Side-chain swaps in a minibinder against a bacterial DUF3892 domain-containing protein

Target sequence: MKIYLITQDLVHGYDTYDSAVVSAESEEDAKNIHPSECVTHIKDGMWMGTFTKGGEYEYTSRNWVSASNLDQVKVQYIGESKRGRGLILSSFNAG

Starting binder sequence: GRLLKNGGRLYRQLVIVTVNGRNKGFDVFVVITKKTLEVYVLKDLYKILRKYPDIRKAATKYIKSKFPKARNKPLIIKLRRRRFR

Predicted starting complex, target first:
């Protein structure tokens, strides 16, 4: 997997993410990873989470770009990883 | 949790509710003070909790289960107005 820095400058303020480091297959794949560990996938233009026992829910917090607006995610290759696909770390502006 | 200027501690907690057959996850912001457990919610969830008392009761029980040291404090739901300092 490749390691990417993903950033966005559309959604600002406290309680938002400005960036994350992700392990992904490509730049396009990296845009489909949300900075919240609660988010597992995209469905019908929505960020989605999954219950432990299966089933899914809509992740409604507006703390990152919309899943329908992924072209606003900037992606920078920063290295190679033996990690599986997913979030490595994120920057959250709490408060 | 981050320590606020008023001495309260701030936590983020995911709360999932089912409304009209749809499961919706909302981040809520829990502030634990000496006297209270305050839950700040955004407008969309605030409207749901006002409209459906059964959902409000279930969400309250769930939040108290995630913060057991504060479960005996009054739980107060407030509209988030972007004021954590």
């Amino acid at each position: 997997m490749k390691i990417y820095l993903i950033t966005q400058d559309l959604v600002h303020g406290y309680d938002t993410y400005d960036s994350a480091v992700v392990s992904a297959e490509s730049e396009e794949d990296a845009k489909n990873i949300h900075p919240s560990e609660c988010v597992t996938h995209i469905k019908d233009g929505m960020w989605m989470g999954t219950f432990t026992k299966g089933g899914e829910y809509e992740y409604t917090s507006r703390n990152w770009v919309s899943a329908s607006n992924l072209d606003q995610v900037k992606v920078q290759y920063i290295g190679e990883s033996k990690r599986g696909r997913g979030l490595i770390l994120s920057s959250f502006n709490a408060g | 949790g981050r320590l606020l200027k008023n001495g309260g501690r701030l936590y983020r907690q995911l709360v999932i509710v089912t409304v009209n057959g749809r499961n919706k996850g909302f981040d809520v912001f829990v502030v634990i003070t000496k006297k209270t457990l305050e839950v700040y919610v955004l407008k969309d969830l605030y409207k749901i909790l006002r409209k459906y008392p059964d959902i409000r009761k279930a969400a309250t029980k769930y939040i108290k289960s995630k913060f057991p040291k504060a479960r005996n404090k009054p739980l107060i739901i407030k509209l988030r107005r972007r004021r954590f300092r």

Every structure and effect described here was computed, and none was measured.

1. The first variant combined F29N and F84L. In the binder, Phe29 of strand 3 lay against target Asp15, and loop residue Phe84 grazed target Gly95. With these swaps, predicted association improved. Asn29 hydrogen-bonded to Asp15, and Leu84 made a backbone hydrogen bond with Gly95. An amide probably suited the carboxylate better than a nonpolar ring, though neither swap was tested alone. This variant became the parent sequence.

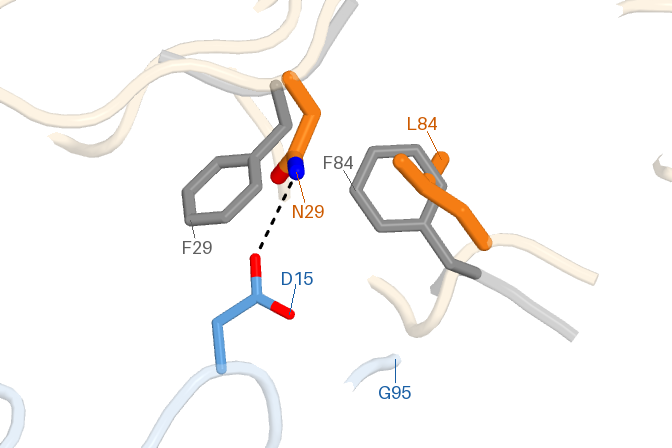
F84L and F29N are shown with target Asp15 and Gly95, with old side chains in gray, new ones in orange and target residues in blue. The close-ups each come from a single predicted structure, whose polar contacts are dashed; the text follows the consensus of the predictions, so the two can differ.

2. R12H, K24E and R83Y replaced basic binder residues. Arg12 of strand 2 hydrogen-bonded to target Tyr17 and rested on Phe92, while Lys24 of strand 3 met target Thr60. Loop residue Arg83 touched target Tyr14 and Gly95 and hydrogen-bonded to the Ala94 backbone. The computed verdict was strongly destabilizing. No reliable binding geometry emerged. Removing positive charge opposite an acidic surface may have contributed, and the parent sequence was kept.

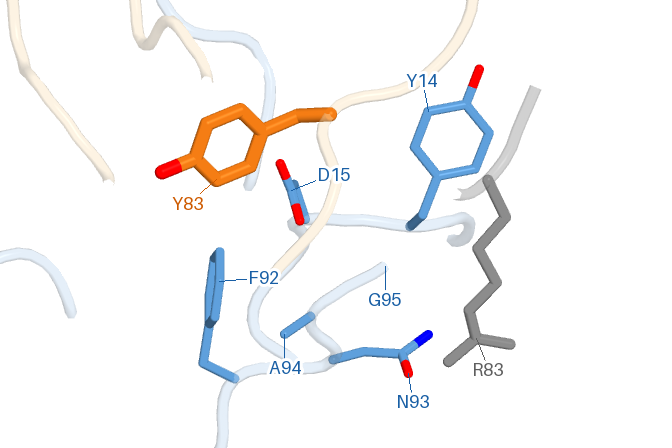
R83Y is overlaid on the parent's pose near target Tyr14, Phe92, Ala94 and Gly95.

3. D27F altered binder strand 3, where Asp27 lay against target Tyr59 and Ser61 and hydrogen-bonded to both. The swap was predicted to hurt severely and was dropped. The model could not place this binder with confidence. A bulky, rigid ring probably did not fit the space beside Tyr59.

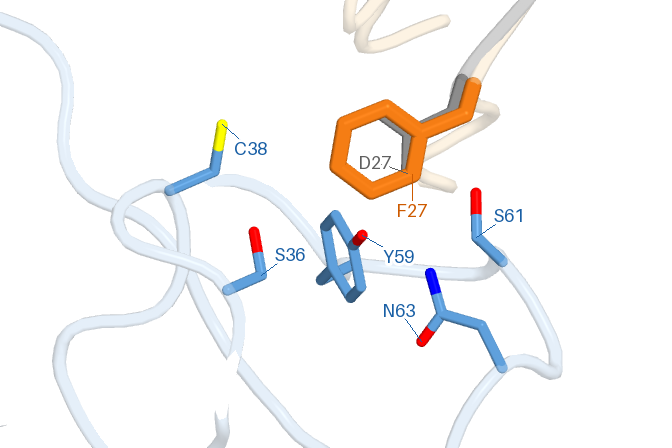
D27F is overlaid on the parent's pose near target Tyr59, Ser61 and Asn63.

4. I16V, G25A and D27E came together. Binder Ile16, in strand 2, contacted target Phe51 and Tyr57. In binder strand 3, Gly25 paired with the backbone of target Glu58 and Thr60, and Asp27 bonded to target Tyr59 and Ser61. In the prediction, the combination strongly disfavored complex formation, so it was set aside. Val16 lost Tyr57, which Ala25 now touched while preserving the pairing, and the Glu27 side chain bonded to target Asn63 in place of Ser61. Poorer coverage of the aromatic patch was one plausible cause.

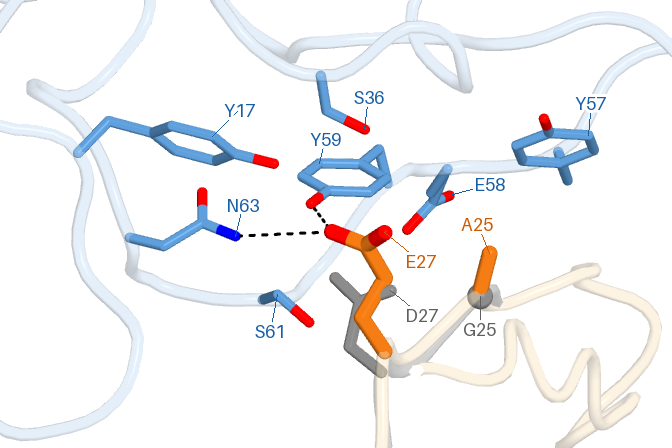
D27E and G25A are shown with target Tyr57, Glu58, Tyr59, Ser61 and Asn63.

5. I48R changed a residue of binder helix 1 that had no consistent contact with the target. Given this swap, the variant was expected to surpass the parent sequence, and it took its place. Arg48 made no persistent contact either. Elsewhere, binder Arg12 traded target Tyr17 for a salt bridge with Asp15, binder Arg80 reached target Gly95, and binder Phe26 and Asp27 lost packing against target Thr60 and Ser61, respectively. The gain was presumably indirect, perhaps through the shift of Arg12 or added positive charge.

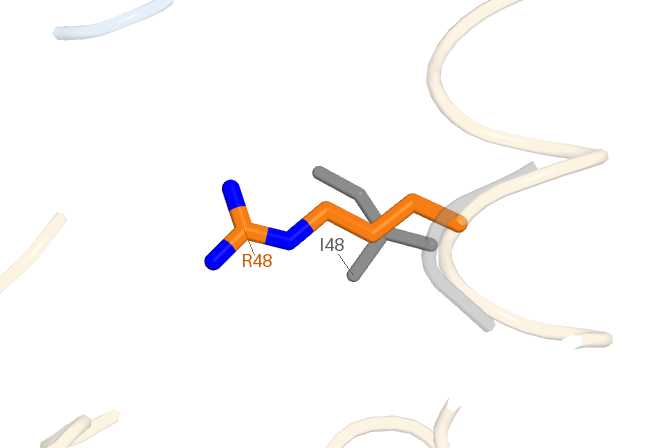
I48R is shown with the old binder overlaid on the new pose and no target residue near enough to draw.

6. R12Y, R22L and R80E each removed a binder arginine. Arg12 and loop residue Arg80 formed salt bridges with target Asp15, and Arg22 of strand 3 formed one with target Glu58. With these swaps, modelled association deteriorated sharply. No dependable complex was obtained. The variant had given up those ion pairs and potentially set an acid beside Asp15, either of which might explain the result. It was not retained.

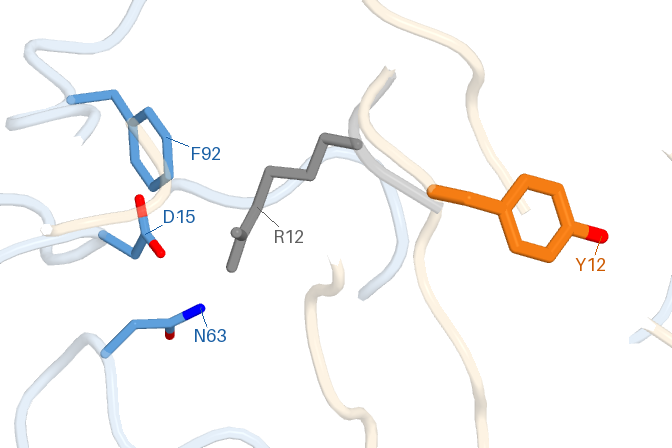
R12Y is overlaid on the parent's pose near target Asp15, Asn63 and Phe92.

7. K24I was tried alone in binder strand 3, where Lys24 only brushed target Tyr57, Glu58 and Thr60. The predicted verdict was roughly neutral. Ile24 settled against Glu58. This position appeared peripheral, needing no positive charge and gaining little from nonpolar contact. The parent sequence stood.

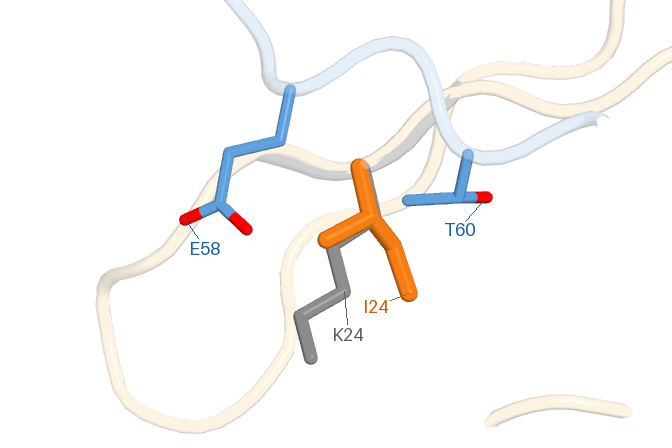
K24I is shown with target Glu58 and Thr60.

8. I16P replaced the binder isoleucine that rested on target Phe51 and Tyr57. The change was computed to do great harm and was discarded. Pro16 retained only Phe51. Farther away, binder Leu84 gained packing on target Gly95, but binder Asp44 lost its salt bridge with target Arg62. Proline has a short reach and no backbone NH, so it probably both uncovered the aromatic patch and distorted strand 2.

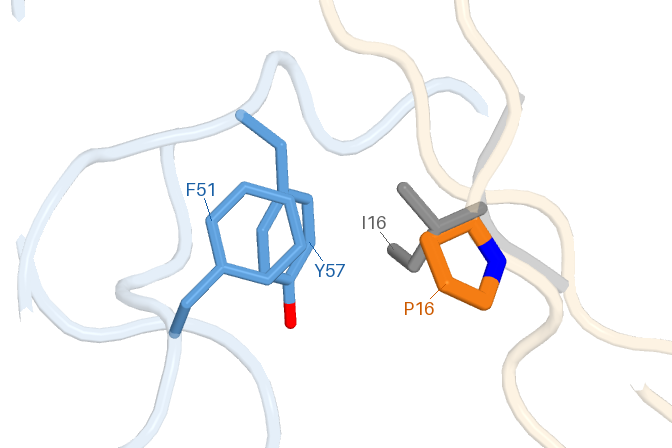
I16P is shown with target Phe51 and Tyr57.

9. R22W was a single swap of the binder arginine paired with target Glu58. By prediction, it heavily disfavored complex formation, and no credible docking arrangement was found. Tryptophan could not supply the ion pair, and its bulk may also have interfered. The result suggested that a positive side chain mattered here, and Arg22 stayed.

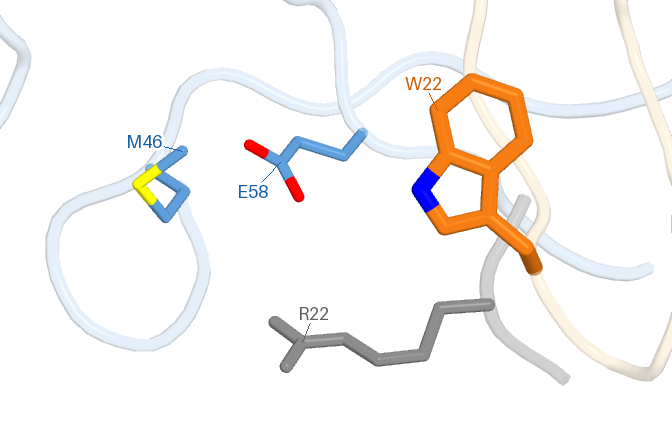
R22W is shown with target Met46 and Glu58.

10. R12Q and N29H changed binder residues facing target Asp15. Arg12 formed a salt bridge with it and lay on target Phe92, while Asn29 hydrogen-bonded to it. The variant was expected to fall far short of the parent sequence and was abandoned. His29 kept the hydrogen bond and added packing on Asp15, but Gln12 merely skimmed Phe92. Loss of arginine's charge and reach was the likelier cause, although the swaps were not separated.

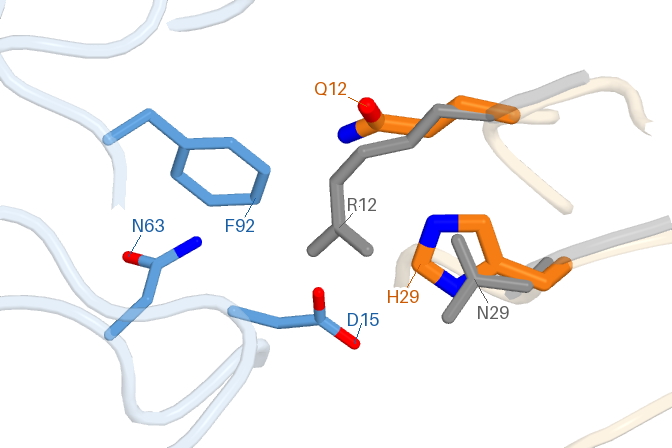
R12Q and N29H are shown with target Asp15, Asn63 and Phe92.

11. K24I, D27M and R80Q were combined. Binder Lys24 was marginal to the interface, and Asp27 hydrogen-bonded to target Tyr59 and Ser61. Binder Arg80 touched target Tyr14 and Gly95 and paired with Asp15. With these swaps, predicted association improved, giving a new parent sequence. Ile24 met target Thr60, and Met27 lay on Tyr59, keeping only the backbone bond to Ser61. Gln80 bonded to the Gly95 backbone, while binder Arg83 gained a backbone bond to Tyr14 and binder Leu84 packed against Gly95. Since K24I alone had been neutral, flexible nonpolar packing by Met27 or the resettled loop probably accounted for the gain.

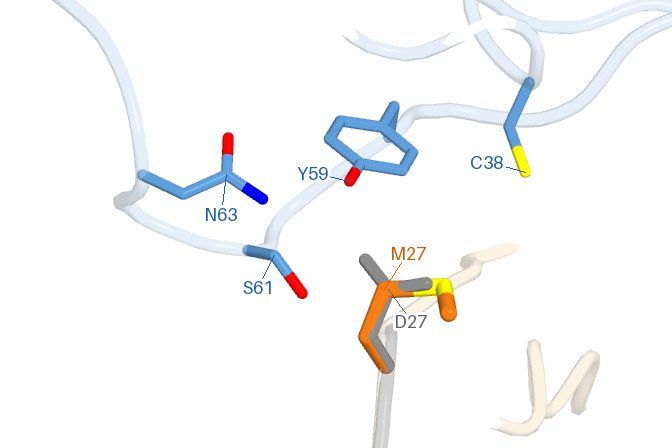
D27M is shown with target Cys38, Tyr59, Ser61 and Asn63.

12. R82L and L84P altered the binder's terminal loop. Arg82 lightly touched target Tyr14 and Gly95, and Leu84 held Gly95 through packing and a backbone hydrogen bond. The modelled verdict was severely destabilizing, and neither swap was kept. Leu82 met target Gly13, but Pro84 lost its hold. Binder Gln80 turned from Gly95 to target Asp15, and target Tyr14 lost both its packing with binder Leu42 and its bond to the backbone of binder Arg83. Proline, unable to donate a backbone hydrogen bond, may have loosened the loop.

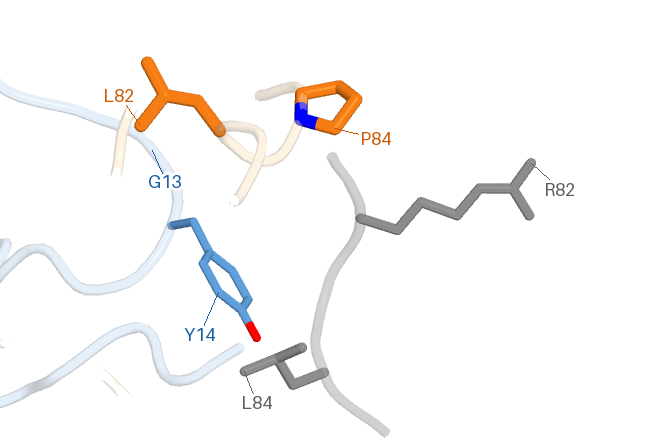
R82L and L84P are shown near target Gly13 and Tyr14, with the old binder overlaid on the new pose.

13. The next variant carried L14K, L42Y and R83L. Binder Leu14, in strand 2, nestled against target Cys38, Tyr57 and Tyr59. Binder loop residues Leu42 and Arg83 touched target Tyr14, with Arg83 also engaging Ala94 and Gly95. The swaps were predicted to hurt badly and were rejected. The binder's placement became uncertain. Burying lysine in a nonpolar patch was a plausible cause, as was losing the Arg83 contacts.

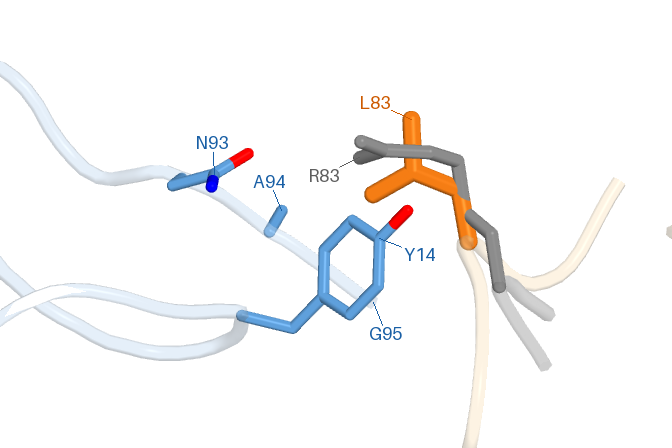
R83L is shown with target Tyr14, Asn93, Ala94 and Gly95.

14. G25A and L84F changed binder residues that bonded through their backbones, Gly25 to target Glu58 and Thr60, and Leu84 to target Gly95. The pair likely left complex formation about the same in the model, so the parent sequence remained. Those bonds all survived. Ala25 added contact with target Tyr57, while Phe84 gave up packing on Gly95. Both positions apparently allowed some latitude, and the earlier loss with I16V, G25A and D27E now seemed less attributable to alanine.

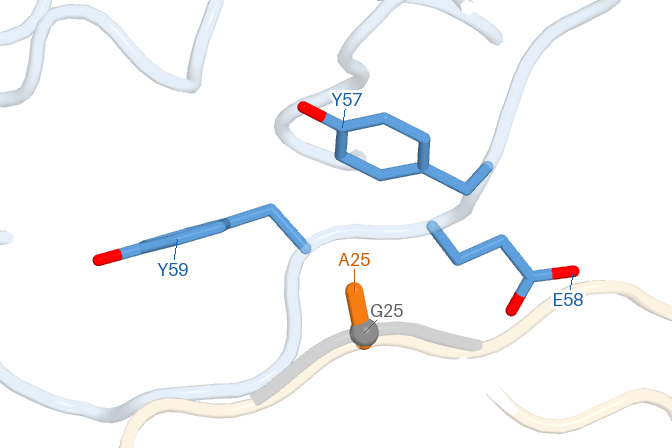
G25A is shown with target Tyr57, Glu58 and Tyr59.

15. I16V, R48Q and L84E followed. In the parent sequence, Ile16 touched target Phe51 and Tyr57, Arg48 by now hydrogen-bonded to target Thr60, and Leu84 held target Gly95. The variant was expected to bind far more weakly and was not adopted. Val16 reached both aromatic rings this time, but Gln48 lost Thr60 and Glu84 scarcely met Gly95. Binder Met27 gained packing on target Ser61, while binder Leu42, Gln80 and Arg83 lost interactions with target Tyr14 or Gly95. The loosened loop and reduced positive charge seemed better explanations than valine.

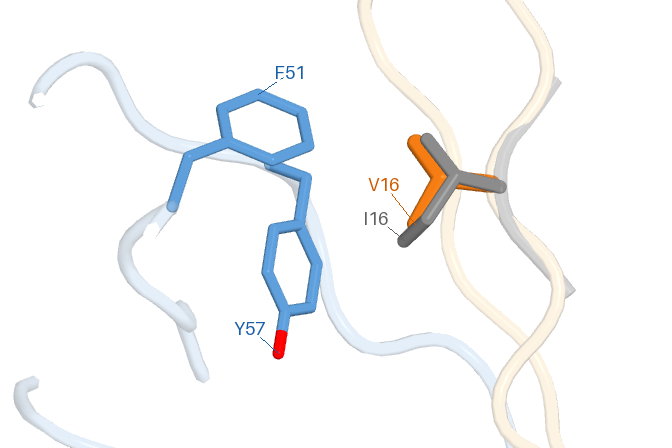
I16V is shown with target Phe51 and Tyr57.

16. N23M changed binder strand 3, where Asn23 lay on target Phe51 and Tyr57, hydrogen-bonded to the Glu56 backbone and paired with the Glu58 backbone. With this swap, predicted association roughly held. Met23 preserved the packing and pairing but lost the bond to Glu56, which was perhaps dispensable or offset by nonpolar contact. The parent sequence was unchanged.

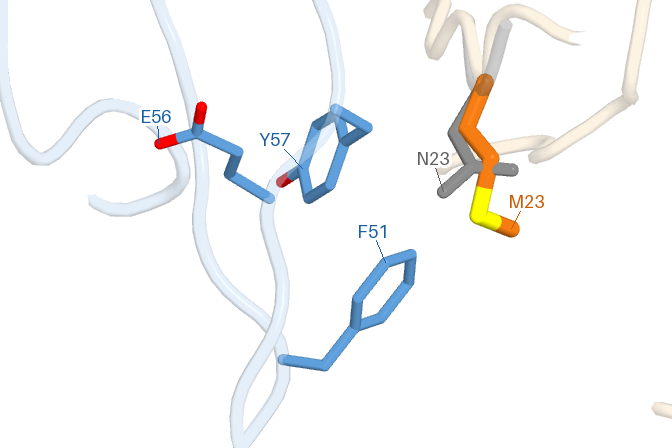
N23M is shown with target Phe51, Glu56 and Tyr57.

The best design was variant 11, which carried K24I, D27M, F29N, I48R, R80Q and F84L. It had a confidently modelled interface and was predicted to bind far better than the starting binder.

Final binder sequence: GRLLKNGGRLYRQLVIVTVNGRNIGFMVNVVITKKTLEVYVLKDLYKRLRKYPDIRKAATKYIKSKFPKARNKPLIIKLQRRRLR

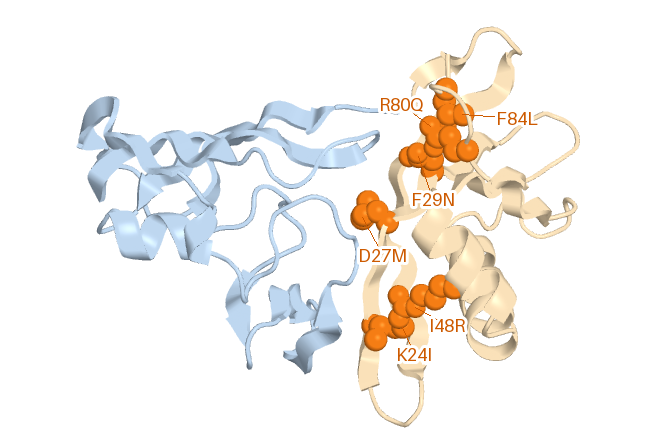
The final complex is shown with the target in pale blue, the binder in pale orange and side chains that differ from the start as orange spheres.

The predictions favored a binder that paired its strand 3 backbone, at positions 23, 25 and 27, with the target from Glu58 to Ser61. Binder Leu14 and Ile16 supplied aliphatic cover for target Cys38, Phe51, Tyr57 and Tyr59, joined by flexible Met27 on Tyr59. Charges were matched, with binder Arg22 opposite target Glu58, binder Arg12 and the hydrogen-bonding Asn29 opposite target Asp15, and binder Asp44 opposite target Arg62. Arginine was also preferred to isoleucine at binder position 48. Binder Gln80, Arg83 and Leu84 held the region around target Tyr14, Ala94 and Gly95, while positions 23, 24 and 25 tolerated methionine, isoleucine and alanine, respectively.

The clearest predicted liabilities, each tested alone, were proline at binder position 16, tryptophan at 22 and phenylalanine at 27. Evidence from combined swaps also argued against replacing binder Arg12 or Arg83, putting lysine at 14 or proline at 84, and introducing glutamate at 24, 27, 80 or 84.